# Substitutions in an antibody Fv against a bacterial dihydrolipoamide acyltransferase

Target sequence: MPKWGMTMQEGTLAGWEVAVGDSVDEGQPLAAVSTDKVDSDVEAPVSGTVTEICVEKGASVAVGTVLCRIETA

Starting Fv: VH: EVQLVESGPALVKPTQTLTLTCSFSGFSLSTNGLGVSWIRQPPGKALEWLALIFSTDSSDYITYSSSLKTRLTISKDTSKSQVVLTMTNMDPVDTATYYCARVYIERGFGRIYFDLWGRGTLVTVSS VL: QPVLTQPPSASGTPGQRVTISCSGSSSNIERYGVSWYQQVPGTAPKLLIYGDNKRPSGVPDRFSGSKSATSASLAISGLQSEDEADYYCAARLNIYTASLVFGGGTKLTVL

Folding the sequences together gives this model.
């Protein structure tokens, strides 16, 4: 079942810690979003495999933007 | 006992579609991080990666060489332990030995490598 | 420009140490390193080095790998006549797709 890595802050996607095909654990950092007030990590909501990276480094993102897809067991 | 074997036509005419089958044994594509890839090698030339497929829990992940992606289709048949590659609009420059190989994607780093190769099958494209 | 560049040939005498380079970019080599493959003429390639410097079972420890920001190197110490083969590096291209490329290959001659 697919799950989504999703930002809870607007800002700029600062970078990725994972690549398509990576296995990740729940809570593992996936990406960082830079804002004018704070930097925040987007963490994996479940353990699984990253199957898509939806947003490139440097892109502007809004609250609730889906950043990547994770397929679970 | 783990092995992969390529099969398909030895001779294809220009413009025809090539269909190659990779029959494998001793492992399952449902194992985390395992997949199958196709690589070719024109006579006397370098290896060229073509495509890979690996299974996720709910579907398959597929990717193709960017220069050839409009001509390639990869699929699996789990009931037969086979992976199939088709390549459309064959041309004499596509003459090569075609290999299938088991591919791993390394956890945490996303590195990709081929740990076991088939013997290869020569496909000649000629009028 | 090829994404990964290898010298087309290398040579050495038995017992010597030989290195084979694989030049790329920081976006592929620094991030992912390379894997190395040996292809004896007339045979399929086999995996020689993967990960940072890991060897599959059956590969002697005289084969080793290293990398820097934009290049990787395969080292063969104690060169033997059976090491005469073609050697290929391969690297992942980017994070967005599980795609990769091979180097052009290096023909190693044992004199």
């Amino acid at each position: 079942m697919p799950k989504w890595g999703m930002t809870m802050q607007e800002g700029t996607l600062a970078g990725w810690e994972v690549a398509v095909g990576d296995s990740v654990d729940e809570g593992q950092p996936l990406a960082a979003v830079s804002t004018d007030k704070v930097d925040s990590d987007v963490e994996a909501p479940v353990s699984g495999t990253v199957t898509e990276i939806c947003v490139e480094k440097g892109a502007s993102v809004a609250v609730g933007t889906v950043l990547c897809r994770i397929e679970t067991a | 006992e783990v092995q992969l074997v390529e099969s398909g036509p030895a001779l294809v005419k220009p413009t025809q579609t090539l269909t190659l089958t990779c029959s494998f044994s001793g492992f399952s594509l449902s194992t985390n991080g395992l997949g199958v890839s196709w690589i070719r090698q024109p006579p006397g030339k370098a290896l060229e990666w073509l495509a890979l497929i690996f299974s996720t829990d709910s579907s398959d992940y597929i990717t193709y060489s960017s220069s050839l992606k409009t001509r390639l289709t990869i699929s699996k048949d789990t009931s037969k332990s086979q992976v199939v590659l088709t390549m459309t609009n064959m041309d004499p420059v596509d003459t090569a030995t075609y290999y299938c190989a088991r591919v791993y994607i390394e956890r945490g780093f996303g590195r990709i490598y081929f740990d076991l190769w088939g013997r290869g099958t020569l496909v000649t494209v000629s009028s | 420009q090829p994404v990964l560049t290898q010298p087309p040939s290398a040579s050495g005498t038995p017992g010597q140490r030989v290195t084979i380079s694989c030049s790329g970019s920081s976006s592929n080599i620094e991030r992912y390193g390379v894997s190395w493959y040996q292809q004896v003429p007339g045979t399929a390639p086999k995996l020689l080095i993967y990960g940072d410097n890991k060897r599959p079972s059956g590969v002697p420890d005289r084969f080793s790998g290293s990398k820097s920001a934009t290049s990787a190197s395969l080292a063969i110490s104690g060169l033997q006549s059976e090491d005469e083969a073609d050697y290929y590096c391969a690297a992942r291209l980017n994070i967005y797709t599980a795609s990769l490329v091979f180097g052009g290959g290096t023909k190693l001659t044992v004199l």

The target came from the dihydrolipoamide acyltransferase component of a bacterial branched-chain alpha-keto acid dehydrogenase complex. The site covered strands and loops around target Trp16 to Asp25, Thr49 to Lys57, and Glu71 to Ala73. Initially, CDR-H2 lay against target Val20, Gly21 and Glu71 to Ala73, CDR-H3 followed Gly21 to Asp25, and CDR-L3 met Trp16, Ala19, Val20, Ile53 and Glu56.

All structures and binding outcomes here were computed, and none was measured. Numbering is sequential along each chain.

## Light-chain R31H

Against the starting design, R31H roughly tied on predicted affinity and was not kept. In CDR-L1, Arg31 had only grazed target Trp16, Glu17 and Val18, and the shorter histidine made no lasting contact. That light touch apparently contributed little.

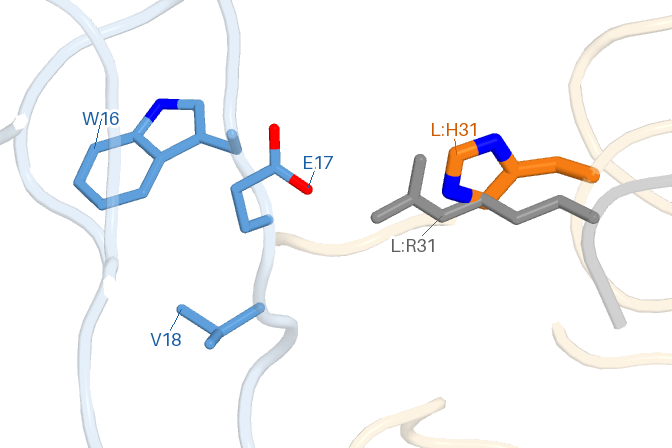
Light-chain R31H near target Trp16, Glu17 and Val18, with the old side chain gray, the new one orange and target residues blue. The close-ups each come from a single predicted structure, whose polar contacts are dashed; the discussion ignores those that don't recur across predictions.

## Heavy-chain S59G + G108L, light-chain Y96F + A98I

This variant was predicted to perform worse than the starting design. Light-chain Tyr96 had packed against target Ile53 and Glu56. Heavy-chain Ser59 had brushed target Glu71, heavy-chain Gly108 had skimmed Asp22 and Ser23, and light-chain Ala98 had just reached Val20. No reliable pose emerged. Larger side chains at 108 and 98 may have crowded the interface, but no substitution could be blamed individually.

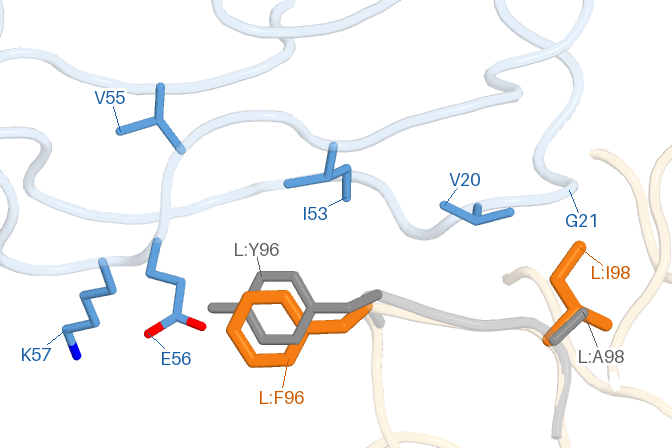
Light-chain Y96F + A98I, overlaid on the earlier pose, near target Val20, Ile53 and Glu56.

## Heavy-chain Y61W

Next to the starting design, Y61W was expected to bind less well. Tyr61 in CDR-H2 had rested on target Val20, whereas the tryptophan variant could not be placed with confidence. The larger indole may not have fitted there.

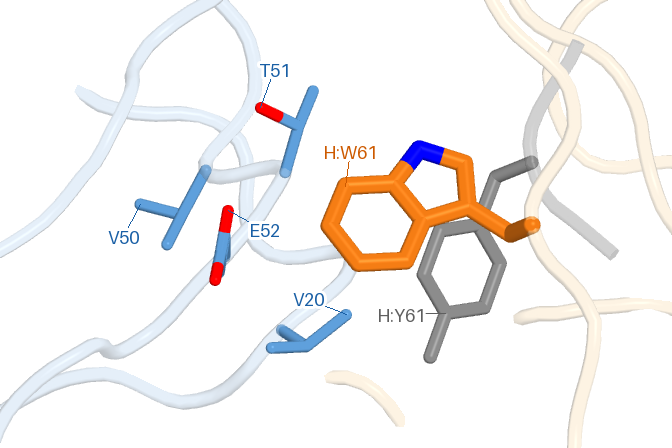
Heavy-chain Y61W near target Val20, Val50, Thr51 and Glu52.

## Heavy-chain F54N

F54N shifted predicted binding unfavorably. Phe54 in CDR-H2 had covered target Gly21, and asparagine left the pose uncertain. Glycine exposes a flat patch of backbone, which a small polar amide probably covered less well than a hydrophobic side chain.

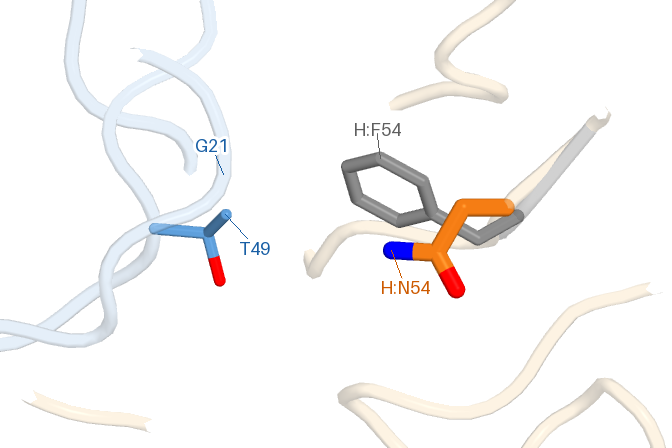
Heavy-chain F54N, overlaid on the earlier pose, near target Gly21 and Thr49.

## Heavy-chain T56F

The predicted effect of T56F on binding was detrimental. Thr56 in CDR-H2 had packed against target Glu71, and no dependable pose was found with phenylalanine. A space suited to a short, branched side chain may have been too tight for a ring.

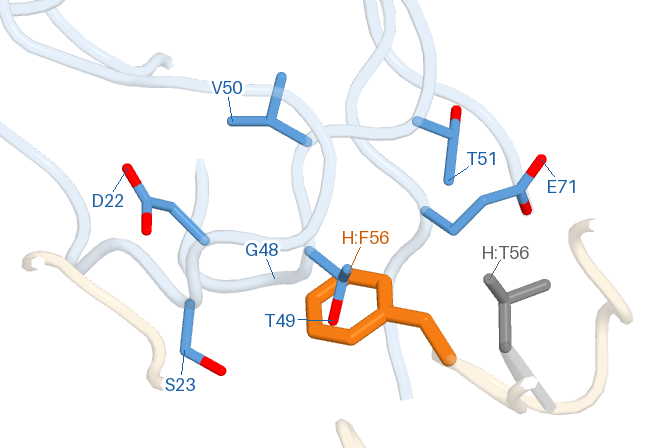
Heavy-chain T56F, superposed on the earlier pose, near target Thr49, Thr51 and Glu71.

## Heavy-chain G35R, light-chain I95P

This pair was a predicted improvement and became the best design so far. Heavy-chain Arg35 in CDR-H1 just reached target Gly21 and Thr49, where glycine had made no steady contact. Light-chain Pro95 gave up isoleucine's packing on target Trp16 and Ile53 but kept Ala19 and the backbone-to-backbone hydrogen bond with Val20. Proline restricts the backbone and may have steadied CDR-L3, though neither substitution was tested alone.

Nearby, heavy-chain Phe54 gained packing on target Val20, while heavy-chain Tyr61 left it and hydrogen-bonded to Glu71. Light-chain Arg31 bonded to the target Trp16 backbone.

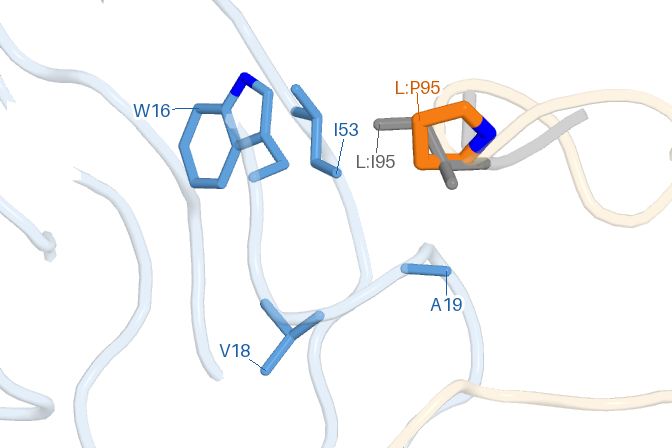
Light-chain I95P near target Trp16, Val18, Ala19 and Ile53.

## Heavy-chain R35L + S58G, light-chain Y32D + P95T

Against the best design so far, this variant lost heavily on predicted affinity. No trustworthy pose remained. The substitutions removed the heavy-chain Ser58 hydroxyl, a likely source of its bond to target Glu71, and put a charge at light-chain 32 beside nonpolar target Ala19. They also undid both newly adopted residues, so the cause could not be isolated.

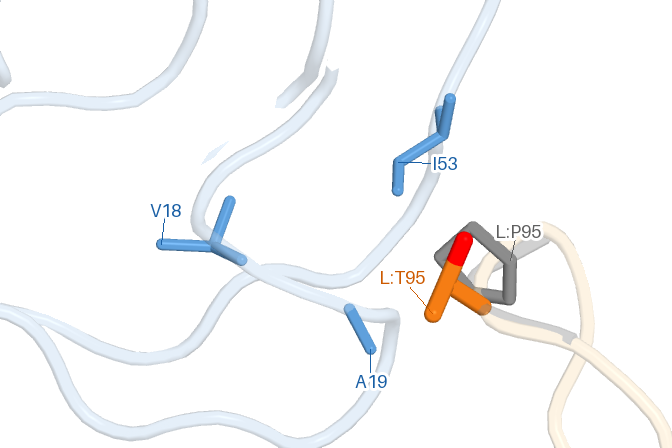
Light-chain P95T near target Val18, Ala19 and Ile53.

## Heavy-chain R107G + G108I + G110N, light-chain R92I

In the prediction, this variant performed far worse than the best design so far. In CDR-H3, Arg107 had packed on target Ser23 and formed a salt bridge with Asp25, while the Gly108 and Gly110 backbones bonded to Asp22. Light-chain Arg92 had lain against target Ala19 and bonded to the Val20 backbone.

The variant had no convincing pose. Both arginines were gone, and replacing the glycines may have disfavored the loop shape that presented backbone to target Asp22.

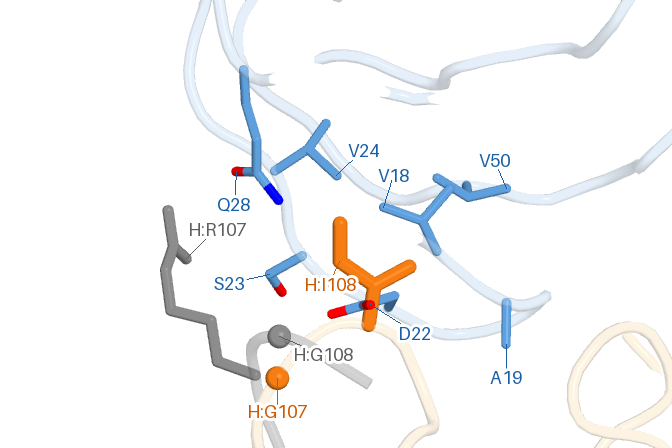
Heavy-chain G108I + R107G, overlaid on the earlier pose, near target Asp22, Ser23 and Val24.

## Heavy-chain R35G, light-chain P95L

Next to the best design so far, this variant was expected to bind much more weakly. The light touch of heavy-chain Arg35 was removed, along with the proline at target Ala19 and Val20, and the pose became unreliable. Only leucine for isoleucine at light-chain 95 distinguished this from the starting sequence, suggesting that shape mattered there beyond hydrophobicity.

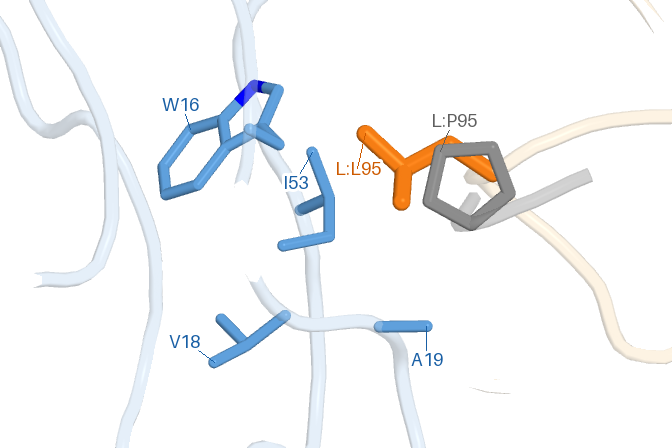
Light-chain P95L near target Trp16, Val18, Ala19 and Ile53.

## Heavy-chain T56V + D57S

Placed in the best design so far, T56V + D57S shifted predicted binding favorably, and both were carried forward. Val56 kept threonine's packing on target Glu71 and added Thr49. Asp57 had rested on target Ala73, whereas Ser57 hydrogen-bonded to the Thr72 backbone. Heavy-chain Ser58 lost its bond to target Glu71.

Valine is threonine-sized, unlike the earlier phenylalanine, and removing aspartate may have eased repulsion from target Glu71. Either could have driven the gain.

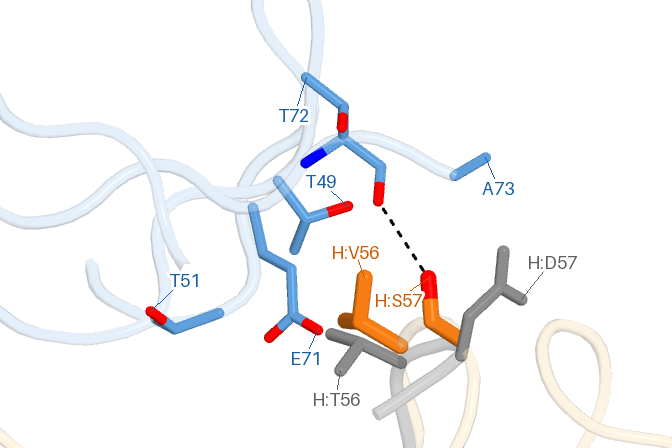
Heavy-chain T56V + D57S near target Thr49, Glu71, Thr72 and Ala73.

## Heavy-chain V103T

The predicted effect of V103T was about neutral, so valine stayed. Neither residue made steady target contact from this CDR-H3 position. Heavy-chain Phe54 lost its packing on target Val20 and heavy-chain Phe109 its backbone bond to Asp22, without evident cost.

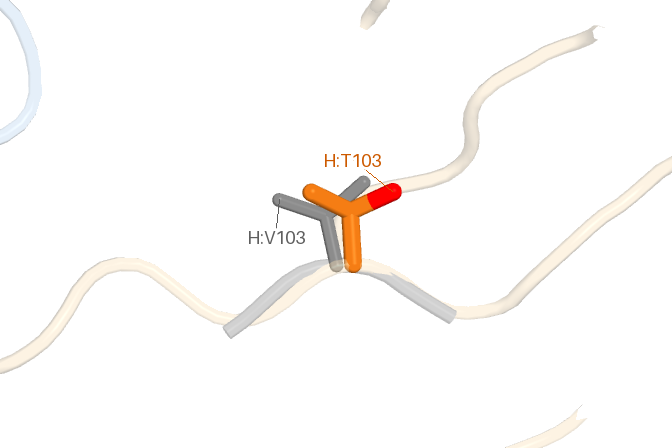
Heavy-chain V103T, with no target residue close enough to be drawn.

## Heavy-chain Y61L + R107H

Y61L + R107H was a predicted setback. Leu61 packed on target Val20 and Thr51 but lacked tyrosine's hydrogen bond to Glu71. His107 stayed against target Ser23 and bonded to its backbone, but the Asp25 salt bridge disappeared. Heavy-chain Phe54 also left target Val20.

New bonds from heavy-chain Ser57 and Ser58 to target Glu71 did not compensate. Histidine is shorter than arginine and mostly uncharged, making the lost bridge a plausible, unproven cause.

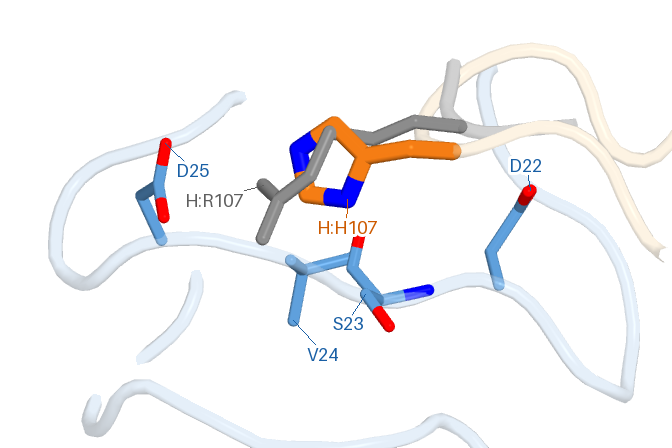
Heavy-chain R107H near target Asp22, Ser23, Val24 and Asp25.

## Light-chain Y32F

Against the best design so far, Y32F won on predicted affinity and was kept. Tyr32 in CDR-L1 had only brushed target Ala19, whereas phenylalanine packed against it. Neighboring light-chain Arg31 gained a hydrogen bond to the target Val18 backbone. Dropping the hydroxyl probably let the ring settle onto alanine's methyl group.

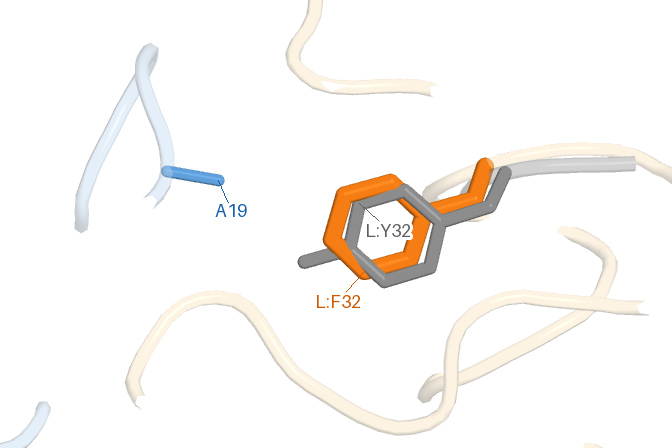
Light-chain Y32F beside target Ala19.

## Light-chain P95V + Y96M

This variant was predicted to perform far worse than the best design so far. Val95 retained proline's contacts and added packing on target Trp16 and Ile53. Met96 still lay against target Ile53 and Glu56 but lacked tyrosine's hydrogen bond to the Lys57 backbone. Light-chain Arg31 also lost its bond to target Val18.

The extra packing thus offered no protection. The lost bonds, or a more flexible CDR-L3, may explain the drop.

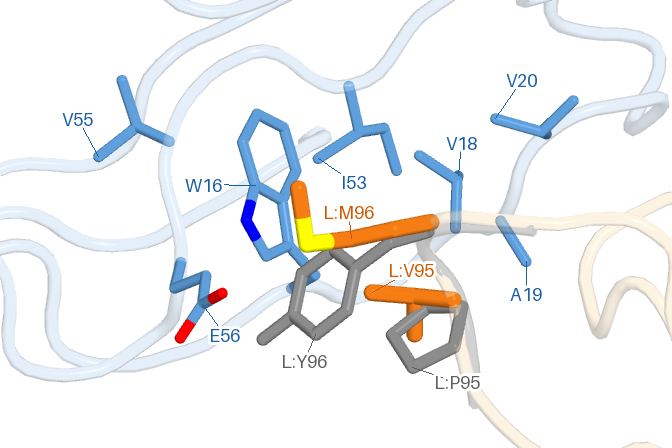
Light-chain P95V + Y96M near target Trp16, Ala19, Val20, Ile53 and Glu56.

## Heavy-chain F54L + S55D + Y61I + Y104E

Next to the best design so far, this variant was expected to bind better, and all its substitutions were kept. Leu54 only grazed target Gly21, where phenylalanine had covered Val20 and Gly21. Ile61 kept the packing on target Thr51 and added Val20 but gave up the bond to Glu71, which heavy-chain Ser58 now engaged again. Positions 55 and 104 had no steady target contact before or after.

The contacts did not clearly explain the gain. Leu61 had packed similarly in a weaker-predicted variant, though that one also lacked heavy-chain Arg107.

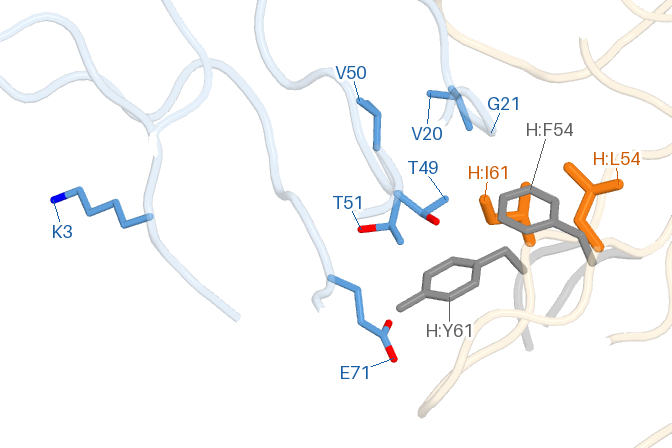
Heavy-chain Y61I + F54L near target Val20, Gly21, Thr51 and Glu71.

## The resulting design

This last variant was the best overall, with a confidently modelled interface and far better predicted binding than the start. It carried heavy-chain G35R + F54L + S55D + T56V + D57S + Y61I + Y104E and light-chain Y32F + I95P.

Final Fv: VH: EVQLVESGPALVKPTQTLTLTCSFSGFSLSTNGLRVSWIRQPPGKALEWLALILDVSSSDIITYSSSLKTRLTISKDTSKSQVVLTMTNMDPVDTATYYCARVEIERGFGRIYFDLWGRGTLVTVSS VL: QPVLTQPPSASGTPGQRVTISCSGSSSNIERFGVSWYQQVPGTAPKLLIYGDNKRPSGVPDRFSGSKSATSASLAISGLQSEDEADYYCAARLNPYTASLVFGGGTKLTVL

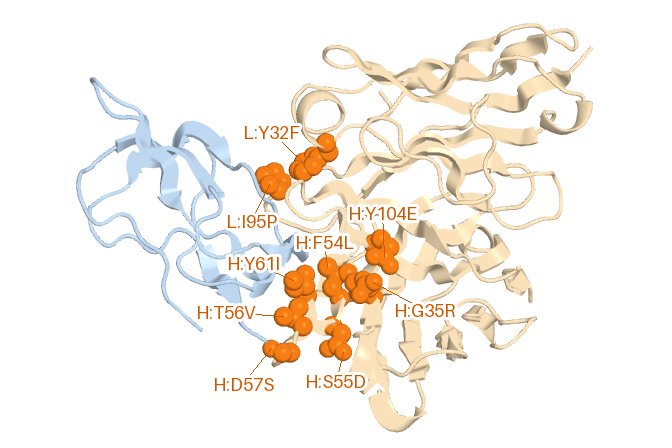
The whole final complex, with the target pale blue, the binder pale orange and side chains that differ from the start as orange spheres.

## What this target wants from a binder

The predictions favored hydrogen-bond donors and a positive charge opposite the target's acidic residues. Heavy-chain Ser57, Ser58 and Ser59 engaged target Glu71, the backbone of heavy-chain Gly108, Phe109 and Gly110 met Asp22, and heavy-chain Arg107 paired with Asp25.

Nonpolar contacts favored a close fit: heavy-chain Val56 on target Thr49 and Thr51, heavy-chain Ile61 on Val20 and Thr51, heavy-chain Ile105 on Gly21, and light-chain Phe32 and Pro95 on Ala19. Exposed target backbone took hydrogen bonds from light-chain Arg31 at Trp16 and Val18, Arg92 and Pro95 at Val20, and Tyr96 at Lys57.

The clearest things to avoid, each predicted to weaken binding alone, were heavy-chain Trp61, Phe56 and Asn54. Every variant that replaced light-chain Pro95 or Tyr96, or heavy-chain Arg107 or Gly108, also fared worse in prediction, although always alongside other substitutions.